# Side-chain swaps in a minibinder against a DUF924 protein

A tryptophan, with its broad aromatic ring and a nitrogen that can donate a hydrogen bond, marked one end of a mostly helical site on a DUF924-domain-containing protein from Pleosporineae. The binder modelled against it was a 65-residue helical miniprotein. All structures and outcomes described here were computed, and none was measured at the bench.

Target sequence: MTQATLDGVFSHAFLDDISNFWFRHLEAEHVIIPSIEDAAPWFSQSDAYDWECFGKFGAQLELIQTMQPSVADILTAAKPSSPLHWISLIILLDQIPRNCFRGAKALVVFTLFDKLAFEVASQALELDLPKEKRVRFRLAYRFWFYMPMEHSENLEVHKKLKEAHSEMWHDHEMLLEKAVKGWDGPFAQHHAVLLKRRDSFKKFRETMEGICEDKKSLLRRFGRFPQRNSALGRPSTVEEIEWLKIR

Starting binder sequence: MDEREAKITQIALKIADKYRDSPDITKDVEKDVKKVMKDFNDEEKEFFLQVVQIVVKAFLERRKQ

Predicted starting complex, target first:
């Protein structure tokens, strides 16, 4: 199987199918500022949702697993032409494999797909795509650019994640300040939504910051995520076994 | 790259999607596979069957979970 197989897997229509599926439960205002409840389908375990993910995208993930492509090969086939196309690639590589490959099958998530997702996201960051007008103040879209960093076992990557998140929060705080003062420049619609939904914004930020601090704490303590040990075939230390029992 | 092989990959993916919920995916896919292959040369048949096998096996393995 060759690059032509990837050219058959990837198309703009396929990238659109990913984002249409992933964000289907969100109205336009909730794309701008999601609530915690809006995020639940993405972060809750559901056998039905997992089966749906596998039914829609599992075949393509199996072909990618078989081929072991580079990110260059993927980008050559996919030809993403918008920030949302890049977000679709990140979701396909970072999130959907977690729905499709659980337990012992999660090895491929941690050894192949996470690496591909991190590299795609890194290139998107080099292109400054999170600050592109179409996504900068759509919080439900923008934070996916940063999600592959959250899955890294490298503490230095999590420091960069903190910086990227801080910039994202600062952007929204500046937008909120302008909306409170009656600013009518660009992003007036986003101002109005952020003002209306500022309590949802605060809770979403606090939850995301809490999750990121918890992951950094594990990396400081163990240097890795102990919950991956079984799937990776790596022995747990005594301290990790104790943590796994009470987590 | 080869537009024909990319199209053959898309055909294989569409057939697998059509039967993703079938109780007997192997049997149901086989009929469509045979119909489509009548238009392929020998190299195209081999490539197509390789893609179909990967995808069908993936659905069968997922159902065992």
């Amino acid at each position: 199987m060759t690059q032509a197989t990837l050219d058959g897997v990837f198309s703009h229509a396929f990238l659109d199918d990913i984002s249409n599926f992933w964000f289907r439960h969100l109205e336009a205002e909730h794309v701008i500022i999601p609530s915690i409840e809006d995020a639940a389908p993405w972060f809750s375990q559901s056998d039905a949702y997992d089966w749906e993910c596998f039914g829609k995208f599992g075949a393509q993930l199996e072909l990618i697993q078989t081929m072991q492509p580079s990110v260059a090969d993927i980008l050559t086939a996919a030809k993403p032409s918008s920030p949302l196309h890049w977000i679709s690639l990140i979701i396909l590589l970072d999130q959907i494999p977690r729905n499709c490959f659980r337990g012992a099958k999660a090895l491929v998530v941690f050894t192949l797909f996470d690496k591909l997702a991190f590299e795609v996201a890194s290139q998107a960051l080099e292109l400054d795509l999170p600050k592109e007008k179409r996504v900068r103040f759509r919080l439900a879209y923008r934070f996916w650019f940063y999600m592959p960093m959250e899955h890294s076992e490298n503490l230095e990557v999590h420091k960069k994640l903190k910086e990227a998140h801080s910039e994202m929060w600062h952007d929204h705080e500046m937008l909120l300040e302008k909306a409170v003062k009656g600013w009518d420049g660009p992003f007036a619609q986003h101002h109005a939504v952020l003002l209306k939904r500022r309590d949802s914004f605060k809770k979403f930020r606090e939850t995301m910051e809490g999750i990121c601090e918890d992951k950094k704490s594990l990396l400081r303590r163990f240097g890795r995520f102990p919950q991956r040990n079984s799937a990776l075939g790596r022995p747990s230390t005594v301290e990790e076994i104790e943590w796994l029992k009470i987590r | 790259m080869d537009e024909r092989e990319a199209k053959i990959t898309q055909i294989a993916l569409k057939i697998a999607d059509k039967y993703r919920d079938s109780p007997d995916i192997t049997k149901d896919v086989e009929k469509d596979v045979k119909k489509v292959m009548k238009d392929f040369n020998d190299e195209e048949k081999e490539f197509f069957l390789q893609v179909v096998q990967i995808v069908v096996k993936a659905f069968l393995e997922r159902r065992k979970q």

In the starting model, the binder's first helix lay along target A4, T5, D7 and G8. A binder loop carrying R20 and D21 reached target G55 and W51, the tryptophan. The third helix ran from target M1 and L63 to F54 and W51. Each round applied swaps to the best design so far, called the reference, and was judged against it.

Round 1. The short version for M1→I with A6→S: much worse predicted binding. Both original residues had rested against target D7, and the variant could not be placed on the target with confidence. Serine is more polar than alanine and less inclined to form a helix, but there were no reliable new contacts to explain the loss. Neither swap was kept.

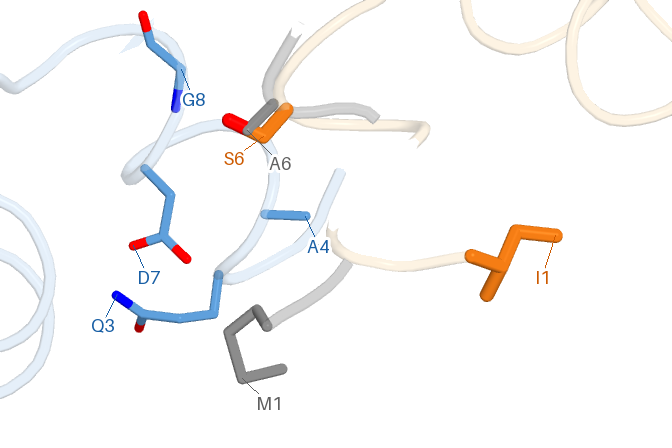
Binder swaps A6→S and M1→I near target Q3, A4, D7 and G8, with old side chains in gray, new ones in orange and target residues in blue. The close-ups each come from a single predicted structure, whose polar contacts are dashed; the discussion ignores those that don't recur across predictions.

Round 2. When R62→Y was applied, predicted binding went up sharply. The arginine in the third helix had lain against target W51 and F54, and tyrosine kept those partners, probably suiting their aromatic rings better than a flexible, charged chain. Binder F59 also gained contact with W51, binder D2 met target A4, and binder Q65 formed a hydrogen bond to the backbone of target C100. This variant became the reference.

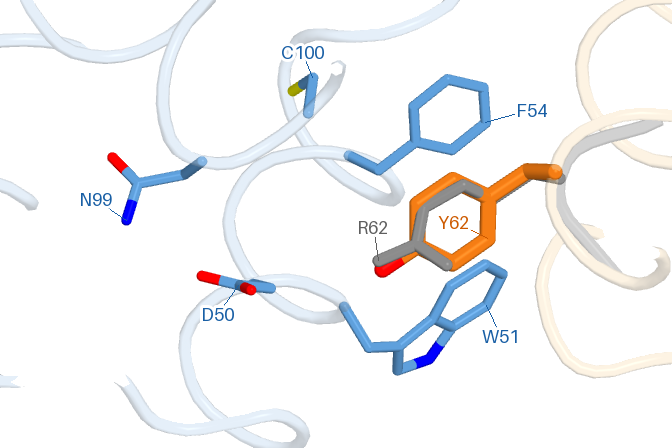
Binder R62→Y with target D50, W51, F54, N99 and C100.

Round 3. For the variant with E5→A and R20→S, the predicted strength of binding shrank. E5 had hydrogen-bonded to target T2 and leaned on A4, while R20 had lain against target G55 and bonded to its backbone. The shorter replacements lost both bonds and only grazed the surface. Removing the arginine's positive charge from beside target K56 apparently did not make up the difference, and the pair was dropped.

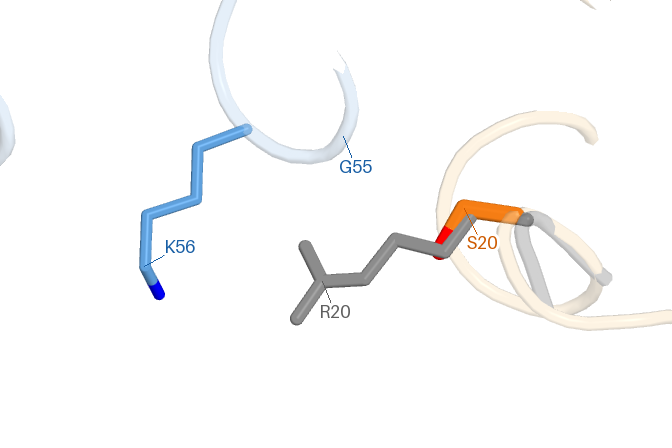
Binder R20→S with target G55 and K56.

Round 4. The short version for D21→M: far weaker predicted binding. The loop aspartate had formed a hydrogen bond with target W51, whereas methionine merely lay against it. Binder F59 also lost contact with target W51 and G55. Since this swap came alone, it suggested that a nonpolar contact was a poor substitute for the hydrogen bond here. D21 stayed.

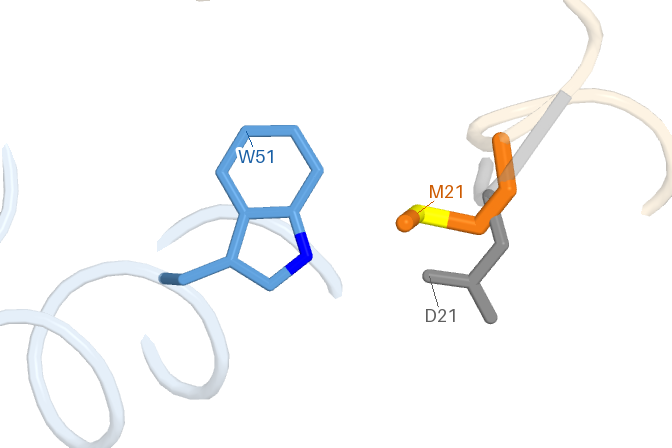
Binder D21→M beside target W51.

Round 5. With V55→I and R63→K applied, binding was predicted to go up. V55 had touched target A59 and L63; the slightly larger isoleucine kept only A59. Further along the third helix, lysine settled against target W51, which arginine had by then only brushed. Either change might have improved the fit. Binder Q65 lost its bond to target C100, which therefore seemed dispensable. Both swaps entered the reference.

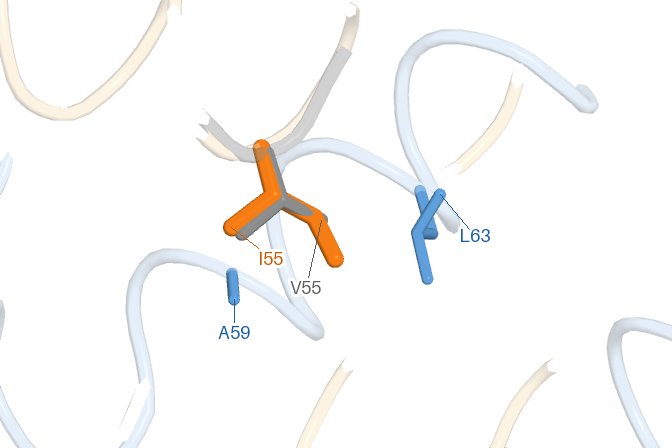
Binder V55→I with target A59 and L63.

Round 6. For Q10→E with I54→E, the computed strength of binding fell steeply. Q10 had sat against target G8, and I54 against target M1, E62 and L63. The variant had no dependable bound arrangement. Plausibly, the glutamate at 54 was unwelcome between hydrophobic side chains and next to acidic E62, although the one at 10 lay near target D7 and could also have contributed. The reference was unchanged.

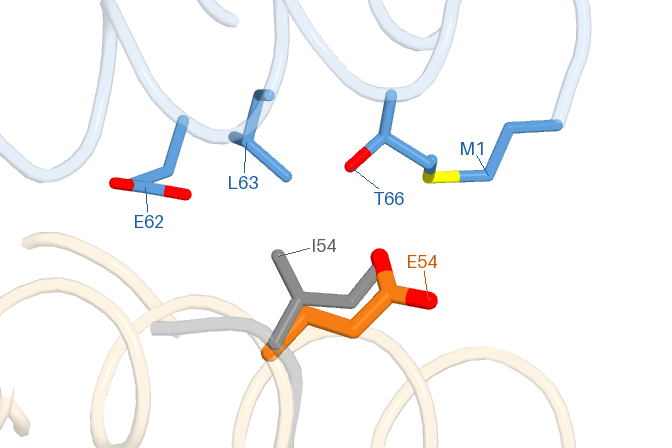
Binder I54→E with target M1, E62, L63 and T66, the variant laid onto the earlier design's pose.

Round 7. The short version for E5→R with Y62→K: much poorer modelled binding. The binder adopted a different pose. Position 5 left target T2 and A4 for F54 and E62, bringing its positive charge close to target K105. Position 62 left W51 and F54 and only skimmed target D7. Losing the tyrosine ring may have unseated the binder, though it was not the only change. Both swaps were discarded.

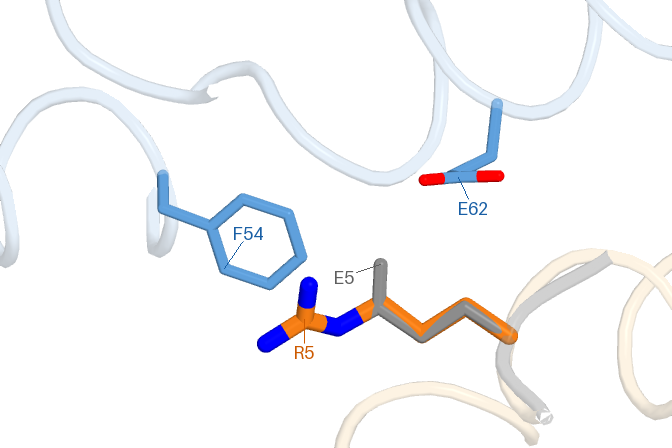
Binder E5→R with target F54 and E62, the old binder laid onto the new pose.

Round 8. When I55→F and E61→Q were applied, predicted binding dropped a long way. I55 had fitted against target A59, and E61 had made a backbone hydrogen bond with target K105. No trustworthy placement emerged for the variant. Phenylalanine may have been too bulky for a space that took valine or isoleucine, and glutamine removed a negative charge near the target lysine. Neither was retained.

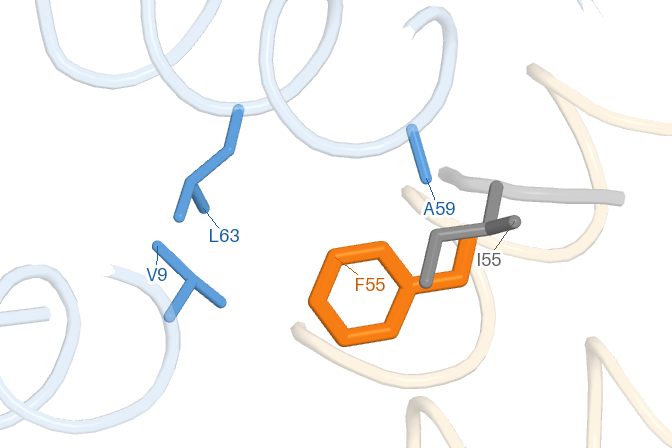
Binder I55→F with target V9, A59 and L63.

Round 9. For the variant with E5→R and F47→P, modelled binding weakened. This time the arginine remained against target A4, though without the glutamate's bond to T2. F47 had touched target M1, but proline made no lasting contact, and binder L13 lost target L63. Proline lacks the backbone hydrogen that a helix needs, so it may have disturbed the third helix as well. The pair was set aside.

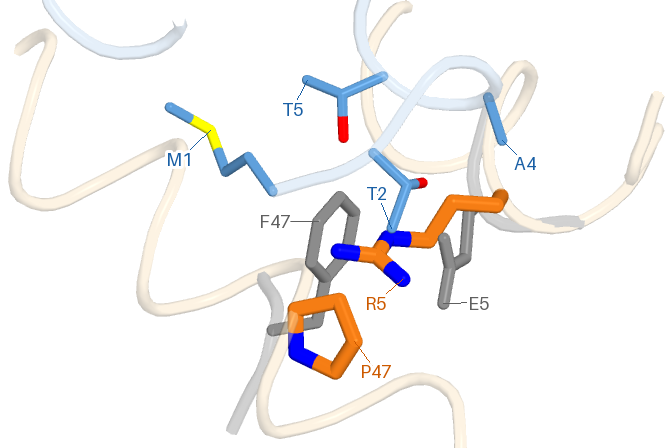
Binder E5→R and F47→P with target M1, T2, A4 and T5.

Round 10. The short version for A6→I with F59→V: much worse computed binding. Isoleucine kept alanine's contact with target D7 and added A4. F59 had spanned target W51, F54 and G55, whereas valine reached only F54, and binder L13 again lost target L63. The missing ring was a plausible cause, although the larger residue at 6 might also have shifted the first helix. The reference stood.

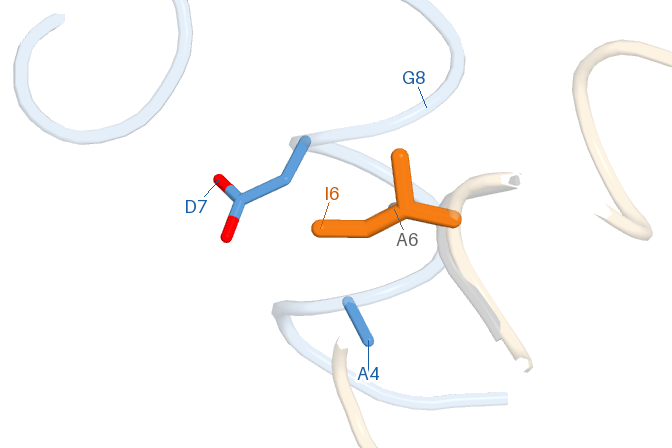
Binder A6→I with target A4, D7 and G8.

Round 11. With E5→Y and F59→T applied, binding was expected to go down. Tyrosine gave up the bond to target T2 and scarcely met A4. Threonine, small and polar, lost target W51 and G55 and hardly reached F54. Binder I55 gained target L63, but binder L13 lost V9. The result again suggested that a short side chain at 59 left the aromatic patch poorly covered, and the swaps were not kept.

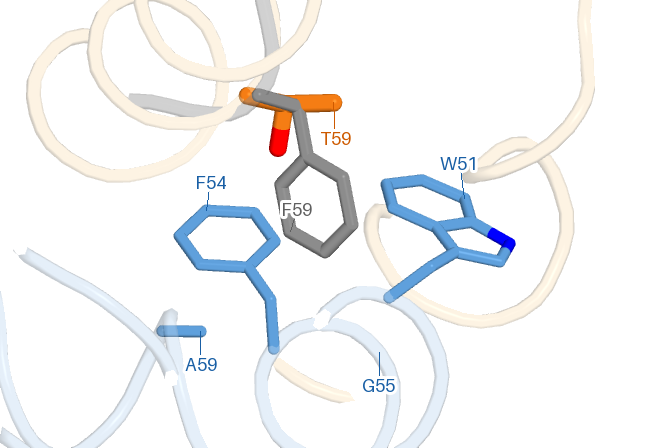
Binder F59→T with target W51, F54, G55 and A59.

Round 12. For D2→N with A6→P, the predicted strength of binding shrank greatly. These first-helix residues had touched target A4 and D7, respectively. Afterwards, asparagine only grazed target K105, and proline brushed target E62, Q65 and T66. Binder F47 lost target M1, and F59 lost W51 and G55. Proline may have distorted the helix and displaced the binder. Both swaps were rejected.

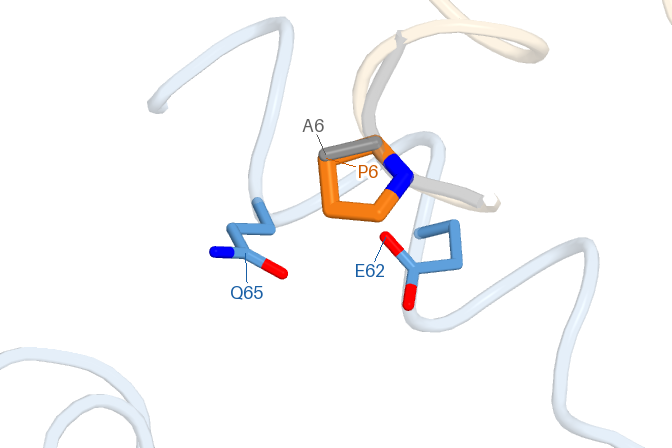
Binder A6→P with target E62 and Q65, the old binder laid onto the new pose.

Round 13. The short version for L13→I with D21→E: far worse predicted binding. L13 had reached from the first helix to target V9, A59, Q60 and L63, but isoleucine, which branches closer to the backbone, kept only L63. Glutamate preserved the hydrogen bond to target W51 and also lay against it, while binder F59 lost that residue. The contacts cast more suspicion on position 13. The reference did not change.

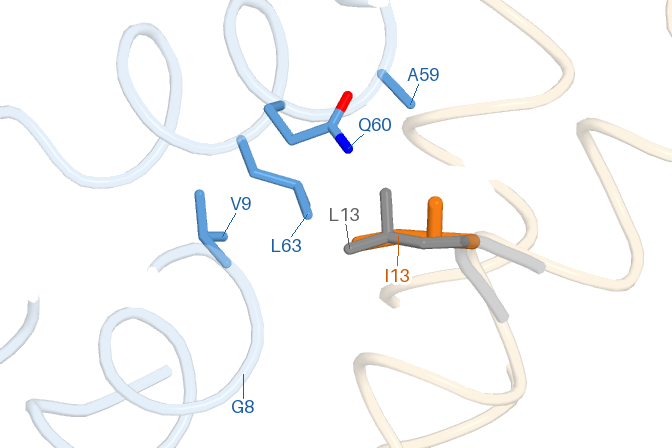
Binder L13→I with target G8, V9, A59, Q60 and L63.

Round 14. When D21→E was applied with V51→I, predicted binding stayed roughly flat. Glutamate again bonded to and rested on target W51. In the third helix, isoleucine kept valine's contact with target L63 and added M1, without evident benefit. The glutamate thus appeared tolerable, which pointed further to L13→I as the trouble in the previous round. Neither swap was carried forward.

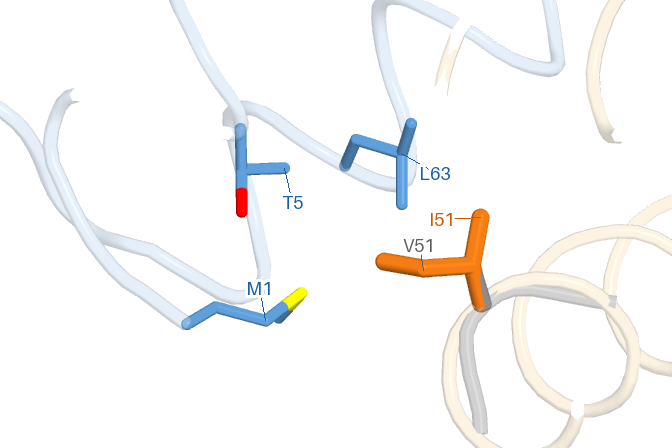
Binder V51→I with target M1, T5 and L63.

Round 15. For the variant with E5→I and K64→A, the predicted strength of binding grew. Isoleucine stayed against target A4 but lost the hydrogen bond to T2, and binder F47 gained contact with target T5. Position 64 had no persistent target contact before or after. A branched nonpolar side chain may have suited A4, or alanine may have steadied the third helix; the contacts did not settle the matter. This variant became the reference.

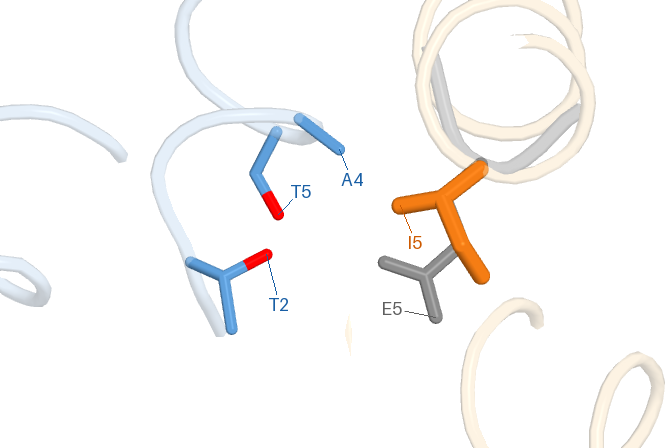
Binder E5→I with target T2, A4 and T5.

Round 16. The short version for R20→M with F59→Y: worse modelled binding. R20 had lain against target W51 and G55, near the like charge of K56; methionine removed the charge but kept only G55. Tyrosine retained target F54 and lost W51 and G55. Its added hydroxyl may have fitted poorly here, although either swap could have caused the decline. Both were dropped.

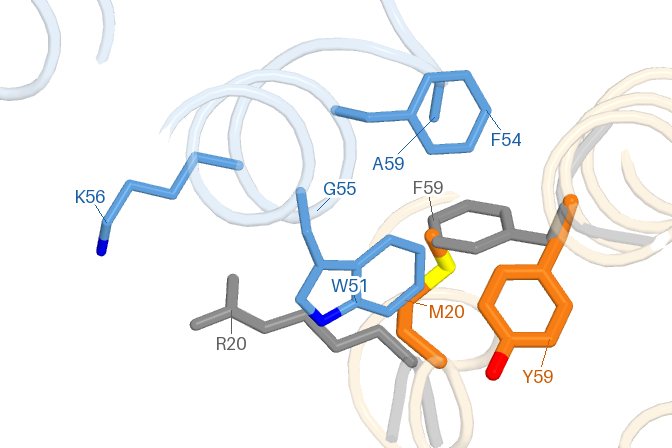
Binder F59→Y and R20→M with target W51, F54, G55, K56 and A59.

Round 17. With R20→D and Q50→M applied, computed binding went down sharply, and the variant could not be positioned reliably. Q50 had only brushed target M1, while R20 had covered target W51 and G55. Aspartate might have been expected to attract target K56, but it lacked arginine's reach and put a second negative charge beside binder D21. Those explanations remained conjecture, and the reference was retained.

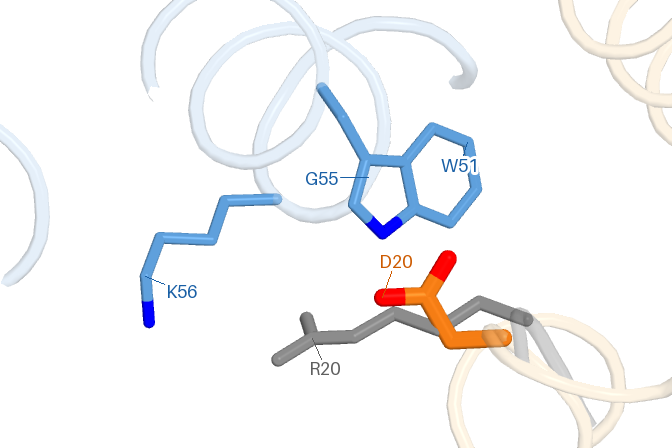
Binder R20→D with target W51, G55 and K56, the variant laid onto the earlier design's pose.

The best design overall came from round 15 and carried E5→I, V55→I, R62→Y, R63→K and K64→A. It was predicted to bind far better than the starting design, with a confidently modelled interface in which Y62 also hydrogen-bonded to the backbone of target W51.

Final binder sequence: MDERIAKITQIALKIADKYRDSPDITKDVEKDVKKVMKDFNDEEKEFFLQVVQIIVKAFLEYKAQ

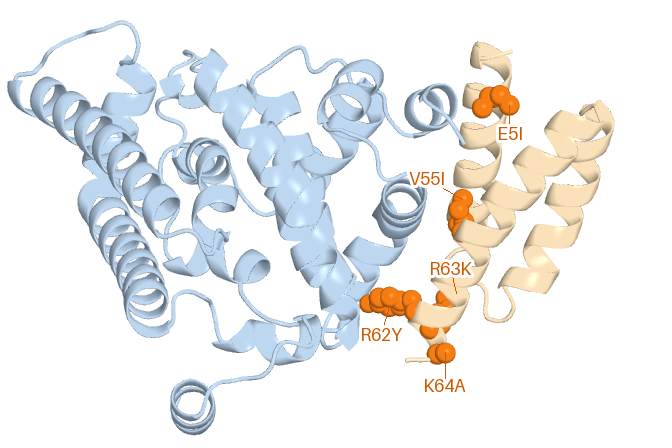
The whole final complex, with the target in pale blue, the binder in pale orange and side chains that differ from the start as orange spheres.

The predictions favored a binder that surrounded target W51 and F54 with tyrosine at 62, phenylalanine at 59 and an acidic hydrogen-bond partner at 21, with lysine at 63 alongside. The evidence was clearest for positions 62 and 21, which were each changed alone. Arginine at 20 was also favored despite nearby target K56, since every variant that replaced it fared worse, though always with a second swap.

Across target M1, V9, A59 and L63, the models preferred hydrophobic binder side chains of the appropriate shape: leucine at 13, isoleucine at 54 and 55, valine or isoleucine at 51, and phenylalanine at 47. Against target A4 and D7, the best design placed isoleucine at 5 and alanine at 6. On the evidence of paired swaps, the predictions argued against proline in the contacting helices, an acid at 54, a bulky ring at 55, and smaller or hydroxyl-bearing replacements at 59.